Engineer: The target is a DUF4262 domain-containing protein from Bacteroidota: MNFFYFDDPERKLDAWSRDMMDKHGWYVHFVPNDDNFPNHINYHTHGLPESFGHPDLQICFPLSTEVAHQILSCIIDQIKNGEHFEPNRRYEKKVGNNLSVEFIEAIEYNRKLLRVVFPNKDGNYEGEVFSAQFEYTGI

The starting nanobody, numbered sequentially along its chain, is: QVQLVESGGGLVQAGDSLRLSCAASGRTGIIWYLGWFRQAPGKERERVASILLINDSTDYADSVKGRFTISRDNAKRTLYLQMNTLKPEDTAVYYCAAEDLLGTQYWGQGTQVTVSS

Backbone model:
């Protein structure tokens, strides 16, 4: 999957990220777990404001890179078709016609992000939702 | 507890059709992947067909393309595999599988399909 890099977020844009922006208009930075946050995975996009006029997206949910890419691609396809996702609203089966999501605002490295909030295992937001996705990842 | 139960296997002749079903019971997480796998004696388990639930895209092993069709019925929580033009090399135990967003995998016990010449 050529949409992800695993580098330090402080690094300058390199040839890879420039190529992704030229070809696709966006890419994903994957920040894996560390000792302080062992089950806290962070995927966040770059390029959505510049390319599509939409805040960059973030996923803090323990997905594989393949699933994260599929979900992000589905959301971004909706954005390309004119959707502008808002925080604190429920989007029933809006993602790929099967997945319901909500969004919350997040700020990381002085960037505004829109974090995807997944429902609980029953597909709703009643009862316990995976709590780690609400934690601040602020590196 | 989640259970996947396959049915519809049996003994058939080459050229026949069979339809496998996989019923889910119990609570799952949000499923993103459904698939059919098979294992012939002395061979490794192989993927036969799959559906990605984000967009319902399907994929098939080359050996079954054009003969097998995967489908699902969300209301009945059932996965299907329509197997047409069966060949002796399709003889195997067939398993259904699911994976949720957290990476938890669920497997059925399997159903035997035997295709005689």

Analyst: All structures here, and all verdicts on whether an edit strengthens, weakens or preserves binding, are computed rather than measured.

Engineer: What does Asn55Tyr, in the binder's CDR2, do?

Analyst: Predicted affinity falls, so the starting design remains the running best. Asn55 only grazes the target's Gly96 and Asn98. A bulky aromatic ring may be hard to fit beside that loop, but the mutant has no reliable modelled pose to confirm it.

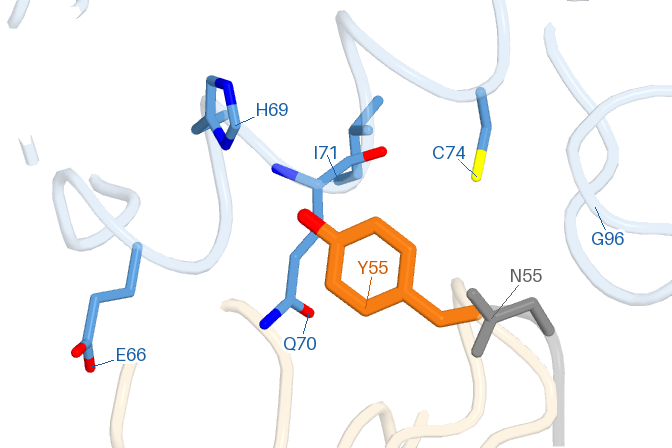
Asn55Tyr is overlaid on the earlier pose near Gln70, Ile71 and Gly96, with the old side chain gray, the new one orange and target residues blue. Each close-up shows one of several predicted models, with close polar atoms joined by dashes; only those that persist from model to model count as bonds in the text.

Engineer: How about Leu52Asn, also in CDR2?

Analyst: Predicted affinity rises sharply, and this mutant becomes the running best. Leucine rests against the target's helical Gln70, whereas asparagine hydrogen-bonds to it. Nearby, binder Leu53 gains packing against target Asn98, and binder Ile54 loses contact with target Cys74 but forms a backbone-to-backbone hydrogen bond with Gly96. The smaller amide probably suits the polar glutamine better and lets the loop settle.

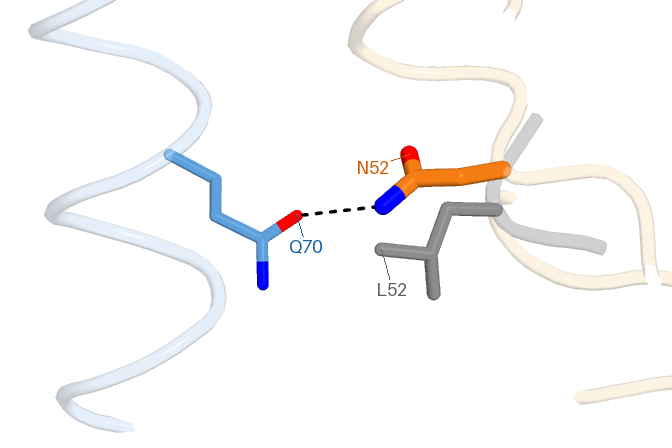
Leu52Asn is shown with the target's Gln70.

Engineer: With Asn52 in place, what comes of Ile54His in the same loop?

Analyst: It brings a large fall in predicted affinity. Ile54 nestles against the target's Val67, Gln70, Ile71 and Val95, while its backbone bonds to Gly96. The mutant cannot be placed with confidence, but a flat, polar ring is plausibly a poor match for that mostly hydrophobic patch.

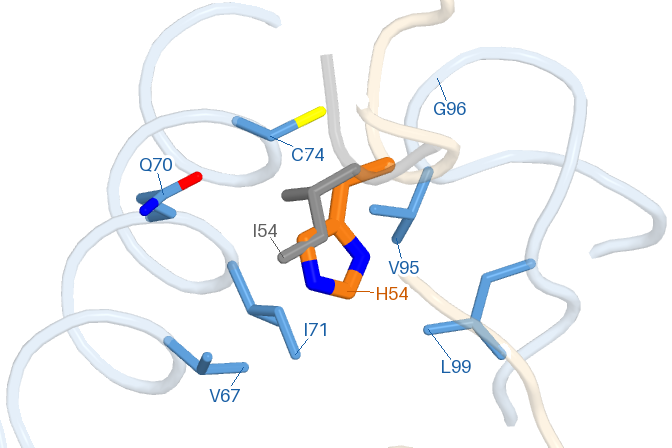
Ile54His is overlaid on the earlier pose among target residues including Val67, Gln70, Ile71 and Val95.

Engineer: And Arg27Lys, in CDR1?

Analyst: Predicted affinity holds about level, and the running best keeps arginine. Arg27 forms a salt bridge with the target's Asp122. Lysine preserves that bridge and also packs against the aspartate, which suggests that either positively charged side chain can serve here.

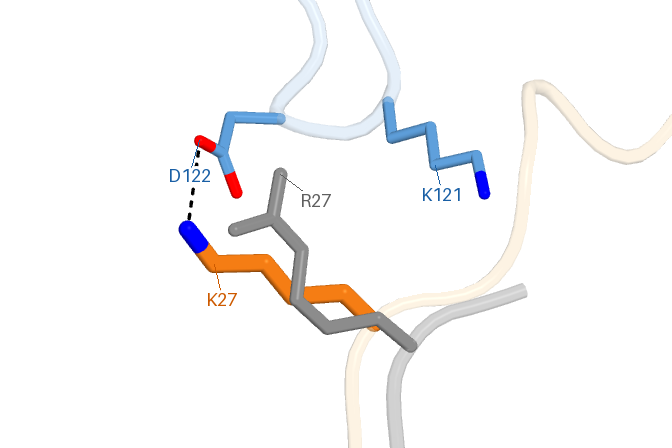
Arg27Lys appears beside the target's Lys121 and Asp122.

Engineer: Over in CDR3, how does Leu101Ile fare?

Analyst: That edit lowers predicted affinity. Leu101 sits in a hydrophobic cluster formed by the target's Phe61, Leu63, Leu99 and Phe118. Isoleucine still reaches Phe61, Leu63 and Phe118, but trades Leu99 for Val67. Since the two side chains are equal in size and both nonpolar, the position of the branch probably matters to the fit.

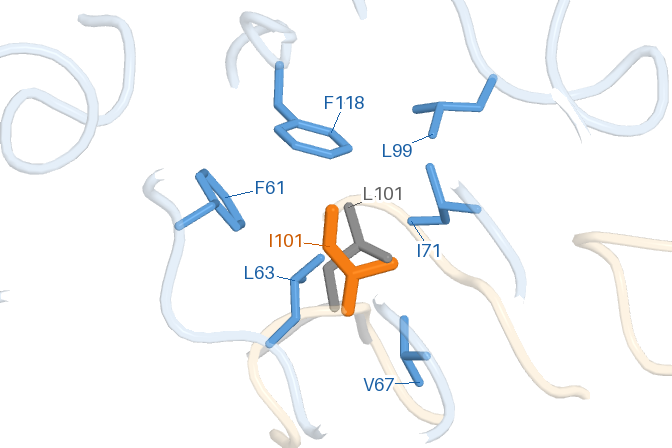
Leu101Ile is shown amid target residues including Phe61, Leu63, Val67, Leu99 and Phe118.

Engineer: What about Leu101Arg?

Analyst: Predicted affinity falls steeply, so leucine stays. No dependable pose emerges for this mutant. The likely trouble is that arginine brings a long, charged side chain into the same nonpolar cluster, where it would have to shed water with no acidic partner to compensate.

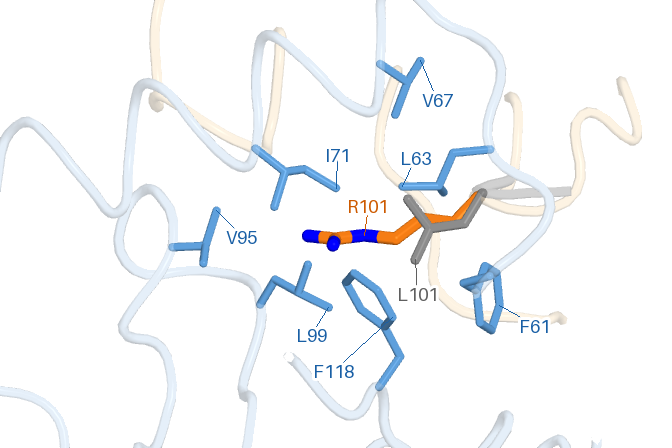
Leu101Arg is superimposed on the earlier pose near the target's Phe61, Leu63, Leu99 and Phe118.

Engineer: Back in CDR2, what happens with Asp56Phe?

Analyst: There is a fall in predicted affinity. Asp56 skims the target loop at Gly96, Asn97 and Asn98, and phenylalanine packs against Gly96 and Asn97. However, target Asn98 loses its backbone hydrogen bond and packing with binder Leu53, along with its hydrogen bond to Arg72 of the binder's framework. The ring's new contacts apparently do not repay those losses.

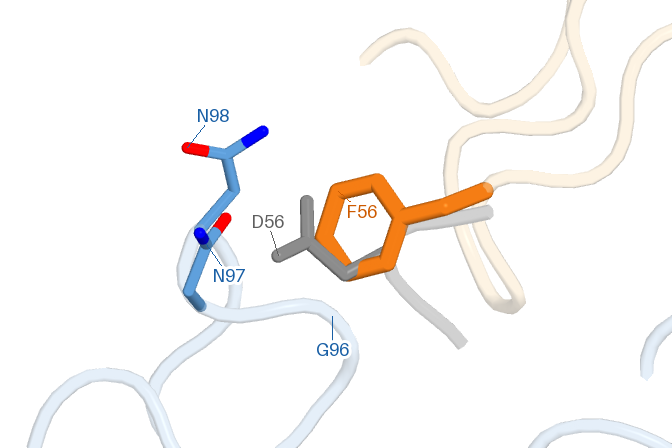
Asp56Phe is drawn with the target's Gly96, Asn97 and Asn98.

Engineer: Where does Asn52Gly leave things?

Analyst: Predicted affinity falls far below that of the running best. Glycine has no side chain to hydrogen-bond with target Gln70 and makes no lasting target contact. Binder Leu53 also stops packing against target Asn98, and binder Arg72 loses its bond there. This suggests that asparagine contributes through its amide, beyond simply being smaller than leucine.

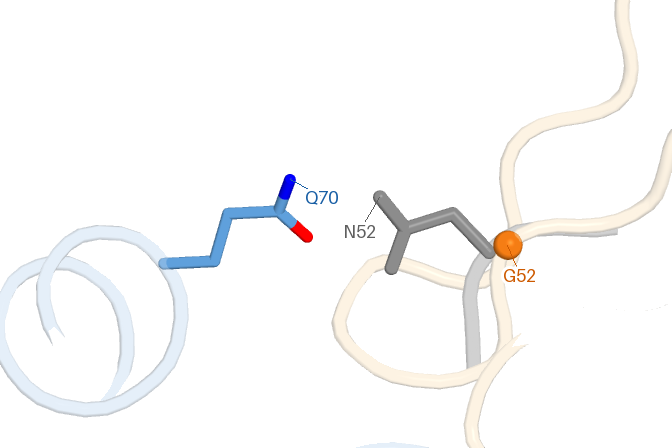
Asn52Gly is pictured with the target's Gln70.

Engineer: What is the result of Ile54Met?

Analyst: A marked fall in predicted affinity follows. Methionine keeps the backbone bond to target Gly96 and the contacts with Ile71 and Val95, and it reaches Leu99, but it gives up Val67 and Gln70 on the helix. Hydrophobicity alone seems insufficient: compact, branched isoleucine may fill this space better than a flexible, unbranched chain.

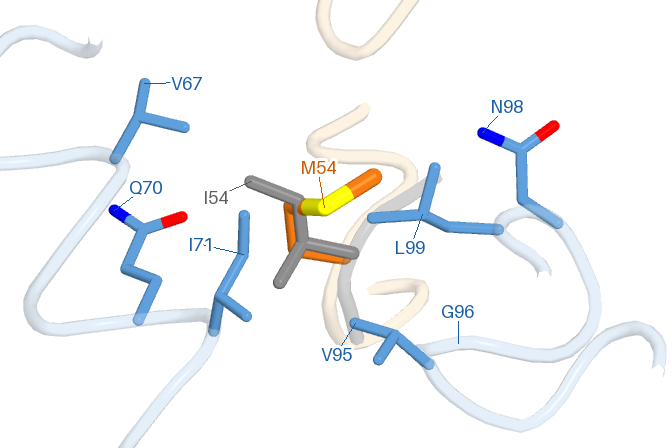
Ile54Met appears among target residues including Val67, Gln70, Ile71, Val95 and Leu99.

Engineer: How does Ile30Val, in CDR1, compare?

Analyst: Predicted affinity is essentially unchanged, and the edit is not carried forward. Isoleucine lies against the target's Pro119, while the shorter valine meets Leu99 instead. One modest nonpolar contact appears to stand in for another.

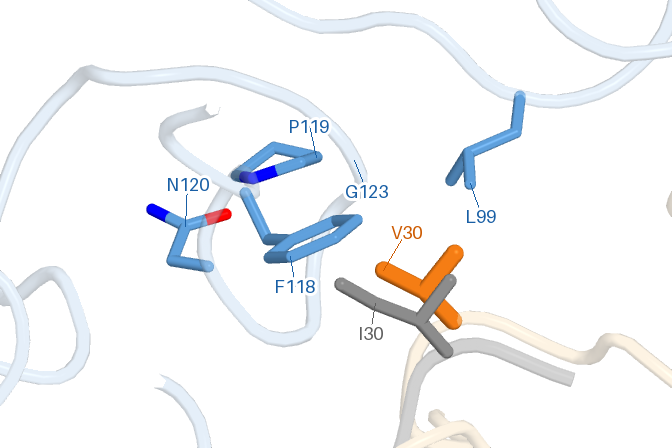
Ile30Val is shown near the target's Leu99, Phe118 and Pro119.

Engineer: And Asp56Gln, in CDR2?

Analyst: It leaves predicted affinity about where it is, so aspartate stays. Glutamine packs against target Gly96 and hydrogen-bonds to its backbone, while binder Leu53 and Arg72 lose the same links to target Asn98 as with phenylalanine. Those losses alone therefore cannot explain the phenylalanine result. Glutamine's new hydrogen bond may offer compensation that a ring cannot.

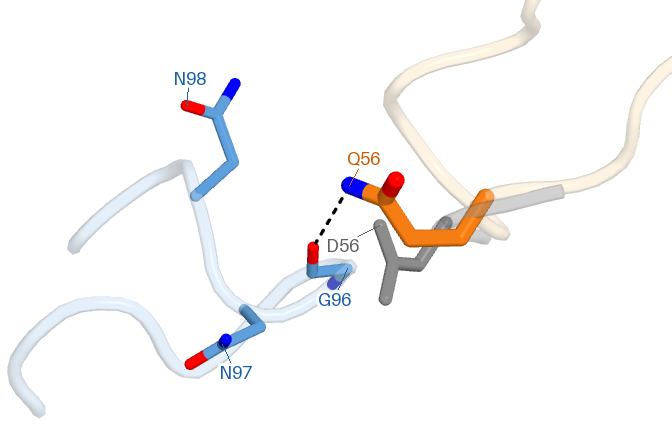
Asp56Gln is pictured beside the target's Gly96, Asn97 and Asn98.

Engineer: What does Ile54Phe give?

Analyst: Predicted affinity falls, though less than with histidine or methionine. The ring retains isoleucine's target partners, Val67, Gln70, Ile71 and Val95, and the backbone bond to Gly96 survives. Elsewhere, binder Ile30 gains contact with target Gly123, but Leu101 loses target Leu63, and target Asn98 loses Leu53's packing and Arg72's hydrogen bond. The extra bulk seems to fit only by shifting other parts of the binder.

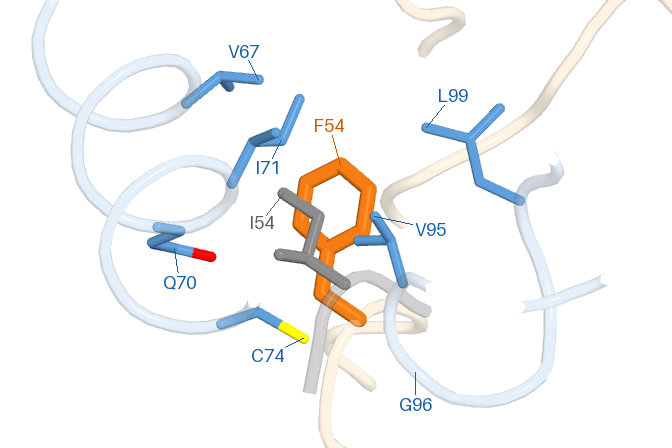
Ile54Phe is drawn among target residues including Val67, Gln70, Ile71, Val95 and Gly96.

Engineer: In CDR3, what follows from Leu102Met?

Analyst: Predicted affinity hardly moves, and the running best retains leucine. Both side chains lie against the target's Phe61 and Pro62, and methionine also reaches Phe130. The site appears to accept either nonpolar chain, with no evident reward for the added contact.

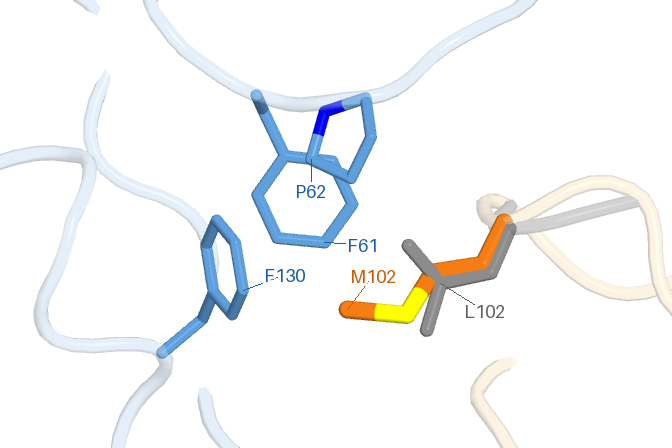
Leu102Met is shown with the target's Phe61, Pro62 and Phe130.

Engineer: How about its neighbour, Gly103Lys?

Analyst: This edit raises predicted affinity and joins Asn52 in the running best. Glycine has no consistent target contact, whereas lysine packs against Ser64 in a target loop. Binder Leu102 also gains target Phe130, and binder Arg27 gains packing against target Lys121. The new lysine shows no salt bridge, so the benefit may come from its long side chain adding contact, or from a steadier CDR3 once the flexible glycine is gone.

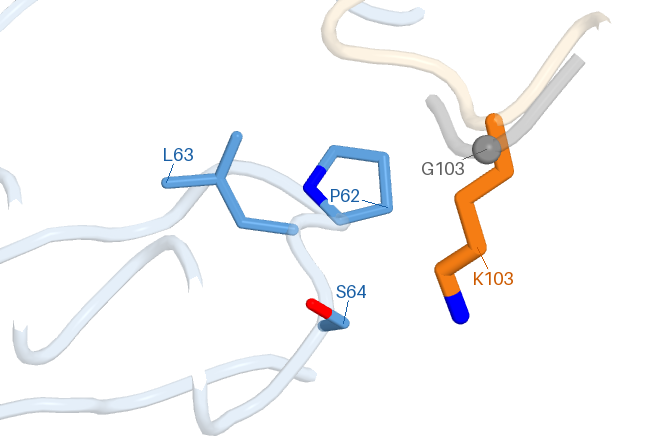
Gly103Lys appears alongside the target's Pro62, Leu63 and Ser64.

Engineer: On that design, what does Leu53Pro do in CDR2?

Analyst: Predicted affinity falls heavily. Proline keeps the backbone hydrogen bond to target Asn98 but lacks leucine's packing there. Binder Ile54 picks up a backbone bond to Asn98 and contact with target Leu99, while losing Gln70 and its bond to Gly96. Farther off, binder Arg27 stops packing against target Lys121. Proline's constrained backbone probably reshapes the loop and unseats its neighbour.

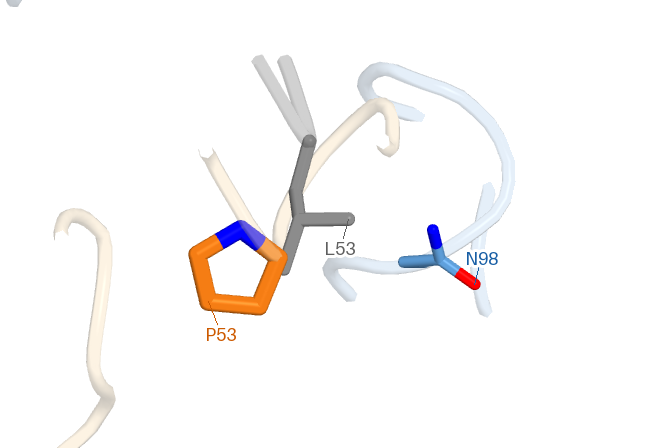
Leu53Pro is drawn next to the target's Asn98.

Engineer: What about Ile31Gly, in CDR1?

Analyst: The fall in predicted affinity is large. Ile31 merely brushes the target's Leu99, and the mutant has no trustworthy pose, so direct contacts do not explain this. The isoleucine may support the shape of CDR1, which glycine would leave freer to move.

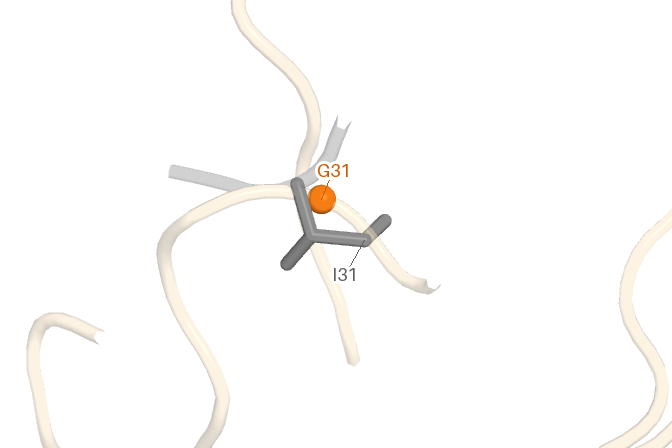
Ile31Gly is overlaid on the earlier pose, with no target residue near enough to draw.

Engineer: And Ile30Gly, next to it?

Analyst: Predicted affinity falls sharply, so isoleucine stays. In the current running best, Ile30 lightly touches the target's Leu99, Pro119, Asn120 and Lys121. Glycine instead grazes Glu66, Val67 and Gln70, a different part of the surface, suggesting that the loop or the whole binder shifts. Given that valine is tolerated, a branched nonpolar side chain may help hold this stretch in place.

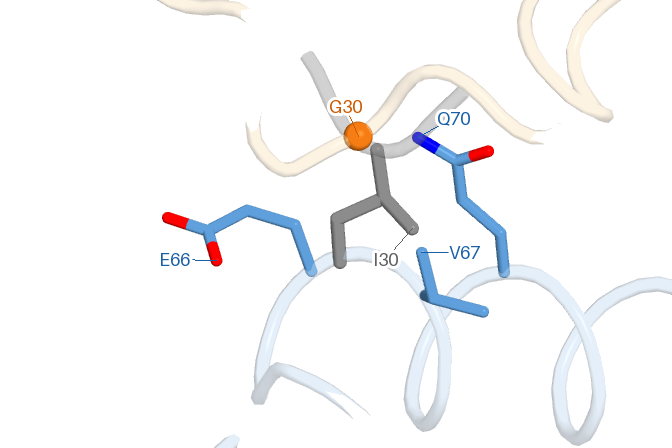
Ile30Gly is shown with the old binder laid onto the new pose, near the target's Glu66, Val67 and Gln70.

Engineer: What happens with Gln105Glu, in CDR3?

Analyst: Predicted affinity rises, making this mutant the running best. Neither glutamine nor glutamate keeps steady contact with the target. Binder Lys103 gains packing against target Leu63, while binder Leu53 loses its packing against target Asn98. These shifts do not clearly account for the gain, though the added negative charge might act indirectly, through CDR3's conformation or longer-range electrostatics.

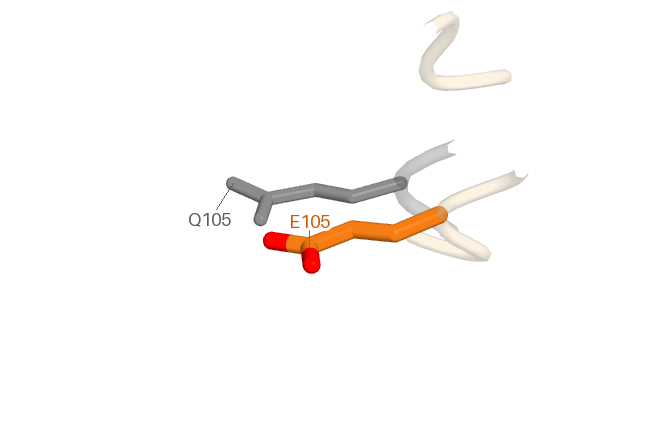
Gln105Glu is pictured with no target residue close enough to include.

Engineer: Which design is best overall?

Analyst: It is the one carrying Leu52Asn, Gly103Lys and Gln105Glu. Its predicted affinity is far above the starting design's, and its interface is modelled with confidence. Its sequence is: QVQLVESGGGLVQAGDSLRLSCAASGRTGIIWYLGWFRQAPGKERERVASINLINDSTDYADSVKGRFTISRDNAKRTLYLQMNTLKPEDTAVYYCAAEDLLKTEYWGQGTQVTVSS

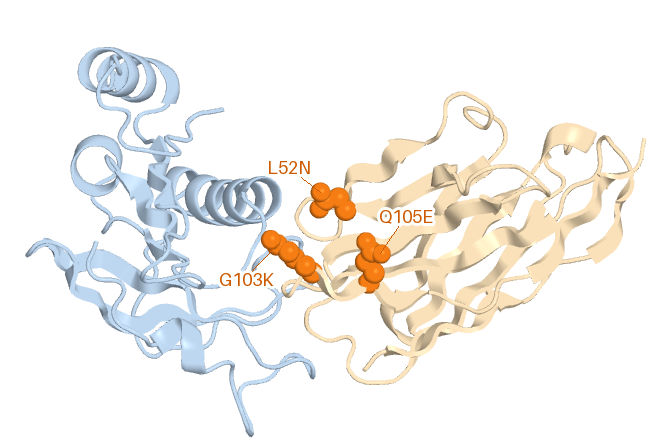
The whole final complex shows the target in pale blue and the binder in pale orange, with side chains that differ from the start as orange spheres.

Engineer: So what does this target want from a binder?

Analyst: The predictions favor closely fitted hydrophobic side chains with polar contacts around them. Binder position 54 prefers isoleucine against the target's Val67, Gln70, Ile71 and Val95, and position 101 prefers leucine against Phe61, Leu63, Leu99 and Phe118. Position 102 takes leucine or methionine beside target Phe61 and Pro62. Binder Trp32 also rests on target Val67, though no edit tests it.

Around that core, they favor asparagine at 52 to bond with target Gln70, arginine or lysine at 27 to pair with Asp122, lysine at 103 along Leu63 and Ser64, and glutamate at 105, for less clear reasons. The best model also has hydrogen bonds from the binder's backbone at Gly29, Leu53 and Ile54 to the target's Lys121, Asn98 and Gly96 respectively, and from binder Arg72 to Asn98.

The predictions argue against glycine at binder positions 30, 31 and 52, proline at 53, tyrosine at 55 and phenylalanine at 56. At 54 and 101, they disfavor the polar or charged replacements tried, and even the hydrophobic ones of a different shape.